# Side-chain replacements in a minibinder against an acyl-CoA thioesterase

An exposed β-strand edge poses an awkward chemical problem: its backbone offers hydrogen bonds, but a partner must also accommodate the charged and nonpolar side chains along it. On this target, an acyl-CoA thioesterase from unclassified Candidatus Margulisiibacteriota (possibly one domain of the protein), such an edge lay beside a helix and loops that mixed aromatic and polar groups. All structures and binding outcomes here were computational estimates, and none was measured.

Target sequence: MNKENYQFSIDVKTRYNETDQGGRIYHSHYFVWFDIARTELFSSLGINYAELEAAGIFIVIKKIECDYIRPAHFNQLLTIKINHVKLNKVKLEFYYQVLHGKIELAKAYTKLAFIDNKGKLLQIPNKIREKITENIDLT

Starting binder, 68 residues: GRRSAEELLRAIRENRDNPPRVRELAEETRKKAVRLGSFRIFLRLVQVLAEVLLERGIPFRTSYEFNH

Computed backbone of the complex, before any changes:
Amino acid sequence: MNKENYQFSIDVKTRYNETDQGGRIYHSHYFVWFDIARTELFSSLGINYAELEAAGIFIVIKKIECDYIRPAHFNQLLTIKINHVKLNKVKLEFYYQVLHGKIELAKAYTKLAFIDNKGKLLQIPNKIREKITENIDLT
Amino acid sequence: GRRSAEELLRAIRENRDNPPRVRELAEETRKKAVRLGSFRIFLRLVQVLAEVLLERGIPFRTSYEFNH
């Protein structure tokens, strides 16, 4: 068995403008970081949001979950991982991990859907499904 | 939902064992709930919970569903 497991990550440096005056991170910024990681993953697969939107296809978040395990503070280098992806005909699910070195700060999940400009649920375009299945281990 | 979040924020504000900063944050968030959409209230609640629980070494989990 020589199938490679998929791992995607970005690094973010927490900044003072993402904190309160005591240096504590506003944890709502985690969702911004997850969005960045997901967008970078899509870009690496050749999935372009602007092209999809020009074709009347919009990707929206239906659900967010997050387990907050340990706090983050400013001036930390964090690794944001997408370490599992699930896909069917209509939904796309991402699983995330937030690390400071080897220390796990949080785990998260997003469920995405594809909609048209009237908000109607679409099946995920075959081209998009193929780009994901060719490059990501979905087990 | 929104009403449940407001009840939680009131309880956090009224618990005198919580630090003054946390109680103030909860009250500020509760007052803004009248003028803010549900997701913005949820984000503030996450921060209040982090201040109450996570900073004290107690993990927690949140879940939010968007209405499109």

In the starting model, the binder's strand paired with the target's edge, while its third helix covered the neighbouring surface. Each variant was made from, and compared with, the working design, meaning the best sequence up to that point.

## Arg61Leu + Phe66Asp

With Arg61Leu + Phe66Asp, computed binding went down sharply. On the binder's strand, Arg61 had formed salt bridges with target Glu65 and Asp67. Binder Phe66, in the following loop, had rested against target Ile61, Lys62 and Ile64. The variant could not be placed reliably. Losing the charge pairing or putting a carboxylate beside isoleucines could each have been costly, but the pair did not separate them.

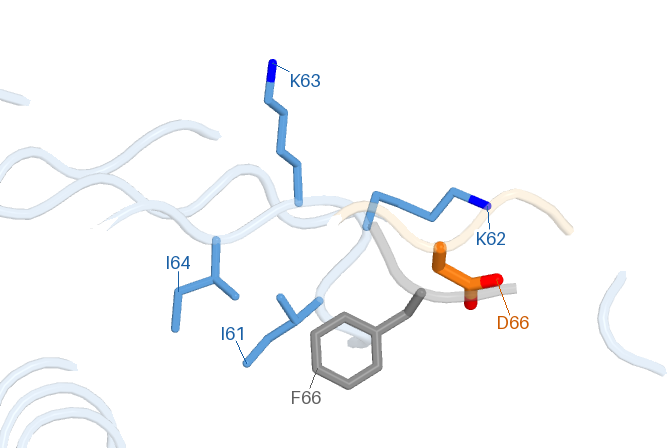
Phe66Asp beside target Ile61, Lys62, Lys63 and Ile64, with the old side chain gray, the new one orange and target residues blue. Dashes in these pictures mark polar contacts in a single prediction; the text goes by what most predictions agree on, which may be fewer bonds.

## Tyr64Met

The predicted effect of Tyr64Met was strongly negative. This binder strand residue had made a backbone hydrogen bond with target Ile64, and after the replacement no dependable complex emerged. Methionine can make the same bond, so that contact did not explain the loss. The aromatic residue may have supported the strand's shape better.

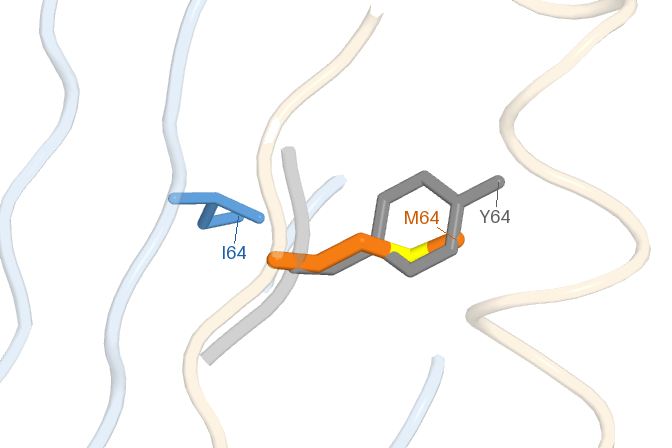
Tyr64Met beside target Ile64.

## Arg61Glu

Arg61Glu sent computed binding far down. A positive side chain that had paired with target Glu65 and Asp67 became negative, and the binder's position became uncertain. Repulsion from this acidic part of the target strand was a likely contributor, on top of the lost salt bridges.

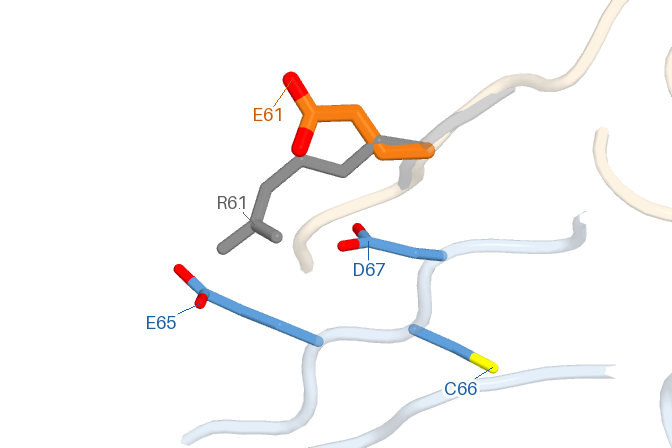
Arg61Glu with target Glu65, Cys66 and Asp67.

## Tyr64Phe + Glu65Ile

Together, Tyr64Phe + Glu65Ile had a negative predicted effect. Binder Phe64 kept the backbone bond to target Ile64. Binder Ile65 still touched target Lys63 but could not form glutamate's salt bridge, and binder Arg21 came away from target Arg24. The decline could not be assigned to either the missing hydroxyl or the change at position 65.

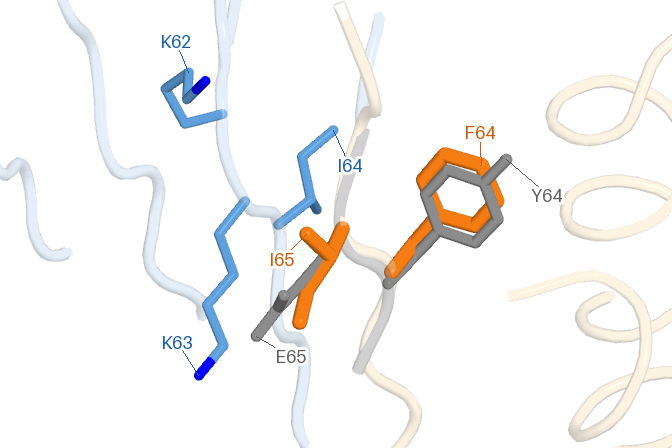
Tyr64Phe + Glu65Ile alongside target Lys62, Lys63 and Ile64.

## Glu51Gln

Computed binding went down with Glu51Gln. In the binder's third helix, Glu51 had lain against target Arg24 and formed a salt bridge with it, while sitting near the like-charged target Asp20. The neutral amide gave no trustworthy arrangement, suggesting that the attraction to arginine had outweighed the repulsion from aspartate.

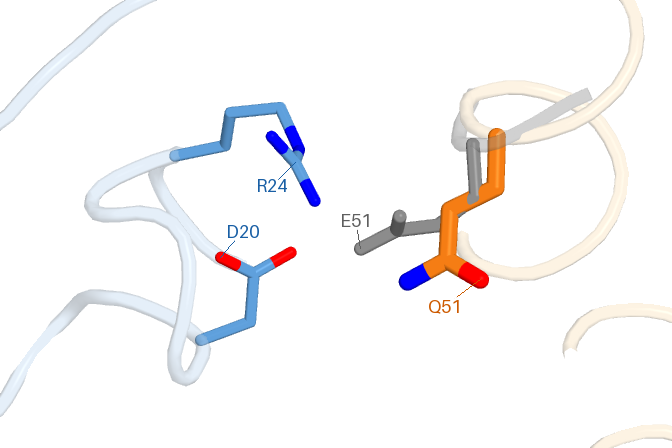
Glu51Gln near target Asp20 and Arg24.

## Glu55Asp

Glu55Asp lowered computed binding. Further along the same helix, binder Glu55 had touched target Arg24 and Pro71. The shorter aspartate gained a salt bridge to Arg24 but lost Pro71. Elsewhere, binder Gln47 gained a hydrogen bond to target Asp20, while binder Arg21, Phe42 and His68 lost their packing against target Arg24, Phe31 and Val60, respectively. The new polar contacts apparently did not repay the lost fit.

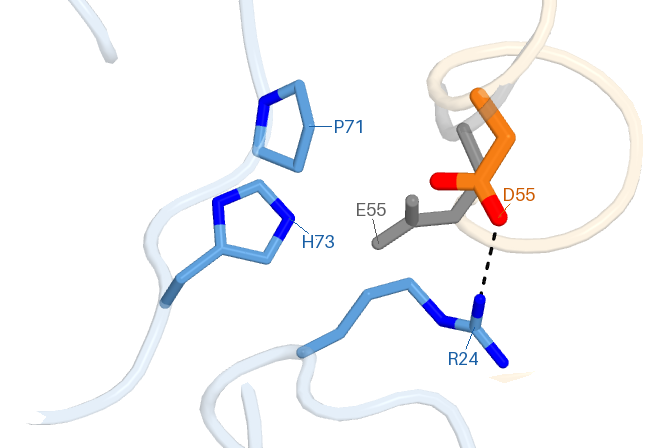
Glu55Asp with target Arg24, Pro71 and His73.

## Leu43Val + Glu51Trp

For Leu43Val + Glu51Trp, the predicted effect was large and negative. Binder Leu43 had reached from the helix to target Ser28 and Phe31, and binder Glu51 had paired with target Arg24. No convincing docking remained. Valine is shorter and less suited to helices, while tryptophan is bulky and uncharged, so either could have been responsible.

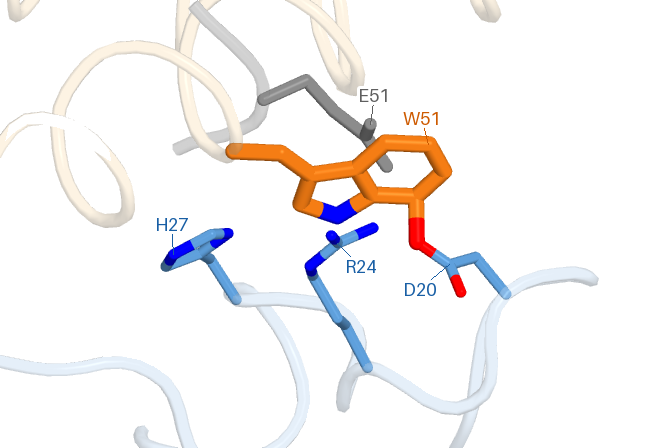
Glu51Trp near target Asp20, Arg24 and His27.

## Glu55Gln

The predicted effect of Glu55Gln was negative. Binder Gln55 stayed against target Arg24 but lost target Pro71, and binder Arg21 and Glu51 no longer packed against Arg24. Aspartate had also given up the proline, which suggested that both glutamate's length and its charge helped seat this end of the helix.

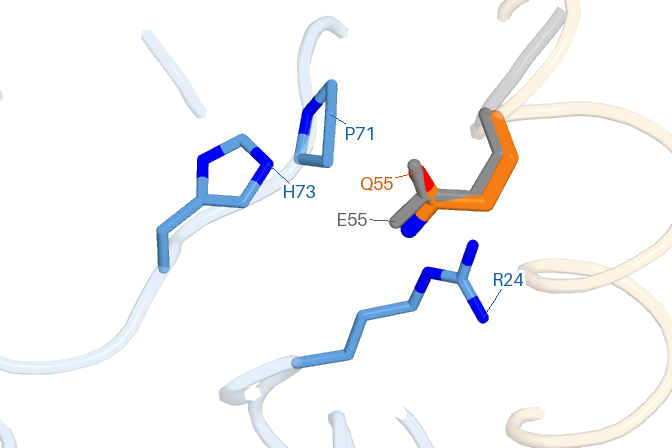
Glu55Gln beside target Arg24, Pro71 and His73.

## Glu51Asp

Computed binding fell steeply with Glu51Asp. The charge that had paired with target Arg24 was preserved, yet the model could no longer position the binder with confidence. Taken with the glutamine result, this implied that charge alone was insufficient, and that glutamate's reach or greater helix preference also mattered.

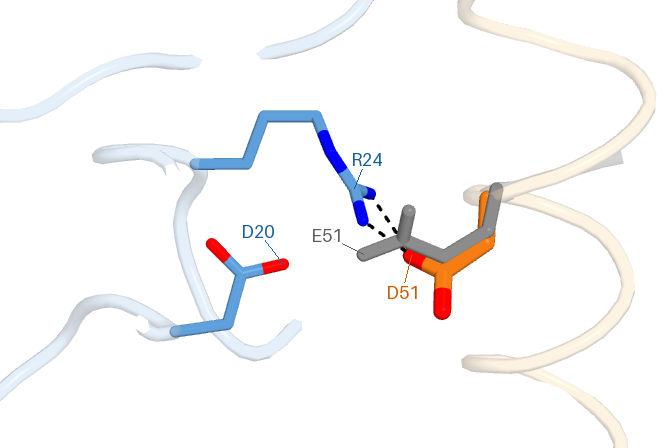
Glu51Asp with target Asp20 and Arg24.

## Phe39Leu

Phe39Leu had a strongly negative predicted effect. Binder Phe39, in the third helix, had leaned on target Ile64, and the leucine variant had no well-defined placement. Although also hydrophobic, leucine probably could not cover the isoleucine as the broader ring had.

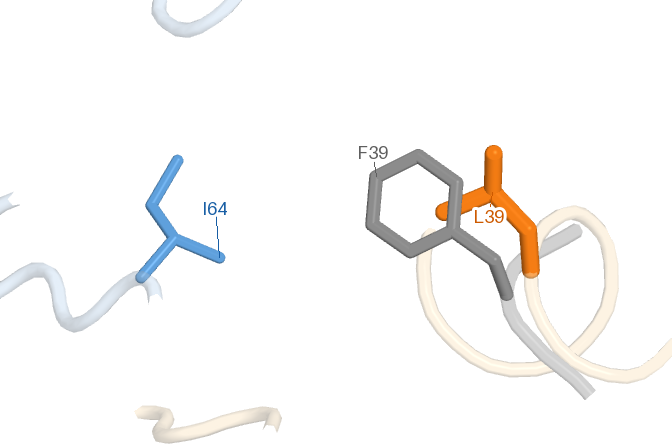
Phe39Leu next to target Ile64.

## Gln47Leu

With Gln47Leu, computed binding dropped a long way. From the middle of the helix, binder Gln47 had contacted target Tyr26 and hydrogen-bonded to the backbone of target His27. The variant yielded no reliable complex. Leucine's side chain cannot hydrogen-bond, so it may have left that backbone without a partner.

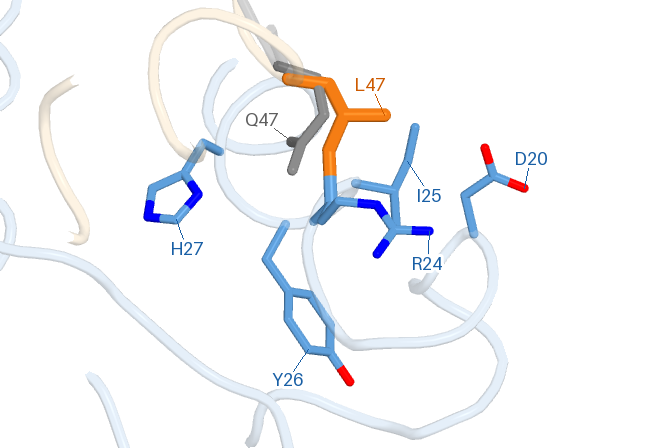
Gln47Leu among target Asp20, Arg24, Ile25, Tyr26 and His27.

## Phe42Asp + Glu51Lys

Phe42Asp + Glu51Lys drove computed binding down heavily. Binder Phe42 had met target Phe31, and binder Glu51 had paired with target Arg24. The replacements introduced a carboxylate opposite a ring and a positive charge opposite arginine. Either mismatch could explain why no settled binding mode appeared. The starting sequence remained the working design.

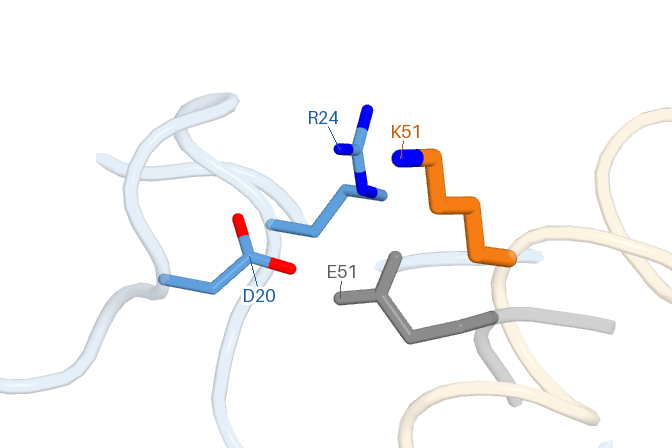
Glu51Lys near target Asp20 and Arg24.

## Phe60Val + Glu65Arg

With Phe60Val + Glu65Arg, computed binding went up sharply, and both replacements entered the working design. Binder Val60 preserved the backbone bond and side-chain contact with target Tyr68. Binder Arg65 gave up the salt bridge to target Lys63 and sat near the like charges of that residue and target Lys111. Binder Thr62 gained a hydrogen bond to the backbone of target Cys66. Binder Arg21 moved away from target Arg24, and binder Arg61 lost its bridge to target Glu65.

The local contacts did not explain so large a gain. Valine's preference for strands may have improved the pairing, and separating Arg21 from Arg24 may have eased repulsion, but neither replacement was tested alone.

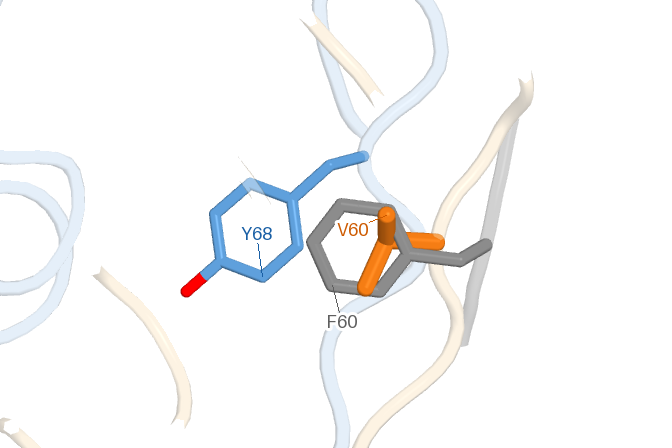
Phe60Val beside target Tyr68.

## Glu55Tyr

Glu55Tyr was strongly negative in its predicted effect. In the new working design, binder Glu55 had touched target Arg24 and Pro71 and hydrogen-bonded to target His73. With tyrosine, the complex became uncertain. A large neutral ring presumably fitted poorly between these loop residues, consistent with the earlier preference for glutamate.

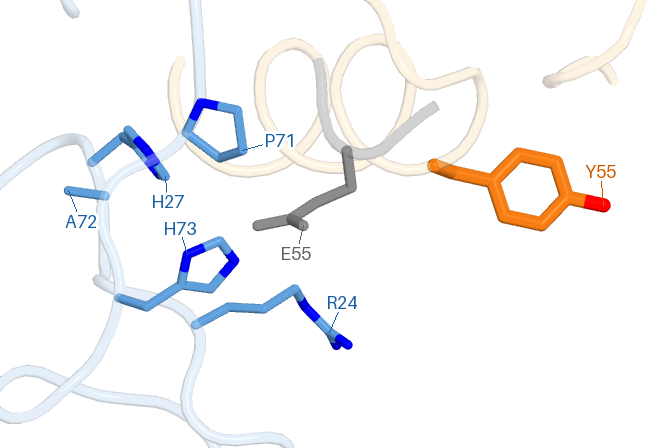
Glu55Tyr laid onto the earlier design's pose, with target Arg24, His27, Pro71, Ala72 and His73.

## Pro59Met + Arg65Gln

Computed binding went far down with Pro59Met + Arg65Gln. Binder Pro59, in the loop before the strand, had only grazed target Tyr68 and Ile69, while binder Arg65 had been near target Lys63 and Lys111. The binder shifted, and neither new residue held a consistent contact. Proline may have stiffened the connection from helix to strand, though its role was not isolated.

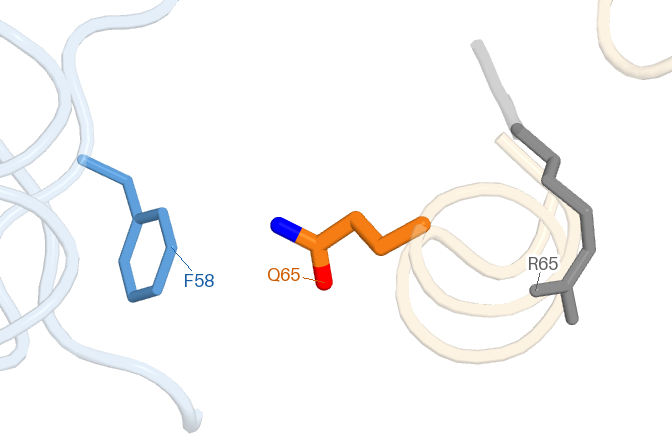
Arg65Gln with target Phe58, the old binder laid onto the new pose.

## Gln47Asp

The predicted effect of Gln47Asp was positive, and it was carried forward. Binder Asp47 retained the contact with target Tyr26 and the bond to the His27 backbone, and added hydrogen bonds to the backbone and side chain of target Ser28. His27 and Ser28 lay at the start of a target helix, where free backbone NH groups often welcome a short carboxylate. That reading would also account for leucine's poor result.

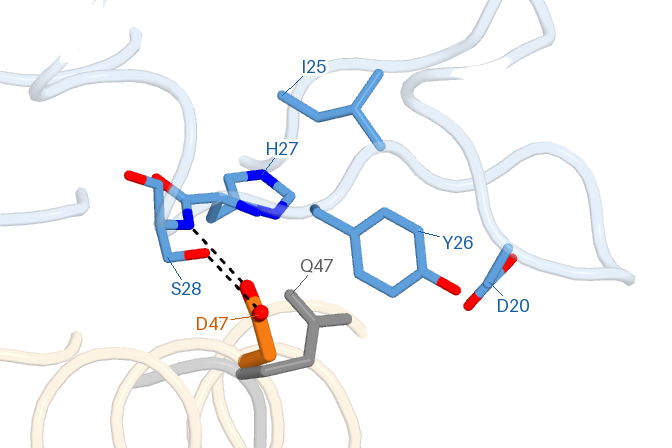
Gln47Asp among target Asp20, Ile25, Tyr26, His27 and Ser28.

## The resulting design

The best design overall carried Gln47Asp + Phe60Val + Glu65Arg. Its computed binding was far above that of the start, and its interface was predicted with confidence.

Final sequence: GRRSAEELLRAIRENRDNPPRVRELAEETRKKAVRLGSFRIFLRLVDVLAEVLLERGIPVRTSYRFNH

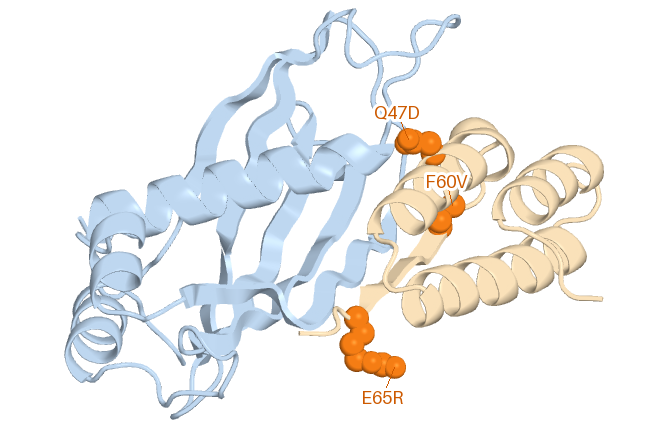
The whole final complex, with the target pale blue, the binder pale orange and the side chains that differ from the start as orange spheres.

## What the predictions favored

The predictions favored a binder whose residues 60, 62, 64 and 66 paired through their backbones with target Tyr68, Cys66, Ile64 and Lys62. Along that stretch, binder Arg61 suited the acidic target Asp67, and tyrosine was preferred to methionine at binder position 64, where it finally also lay against target Ile64. Binder Val60 and Arg65 were supported only as a pair.

Nonpolar cover came from binder Phe39 and Phe66 on target Ile64, binder Phe42 and Leu43 on target Phe31, and binder Val46 and Leu54 around target His27 and Tyr68. Aspartate did best at binder position 47, facing the start of the target helix. Glutamate beat every alternative tried at binder positions 51 and 55, near target Arg24, although Glu51 was not among the final model's contacts.

The replacements to avoid, on these predictions, were an acid at binder position 61, leucine at 39 or 47, and shortening or neutralizing either of those glutamates.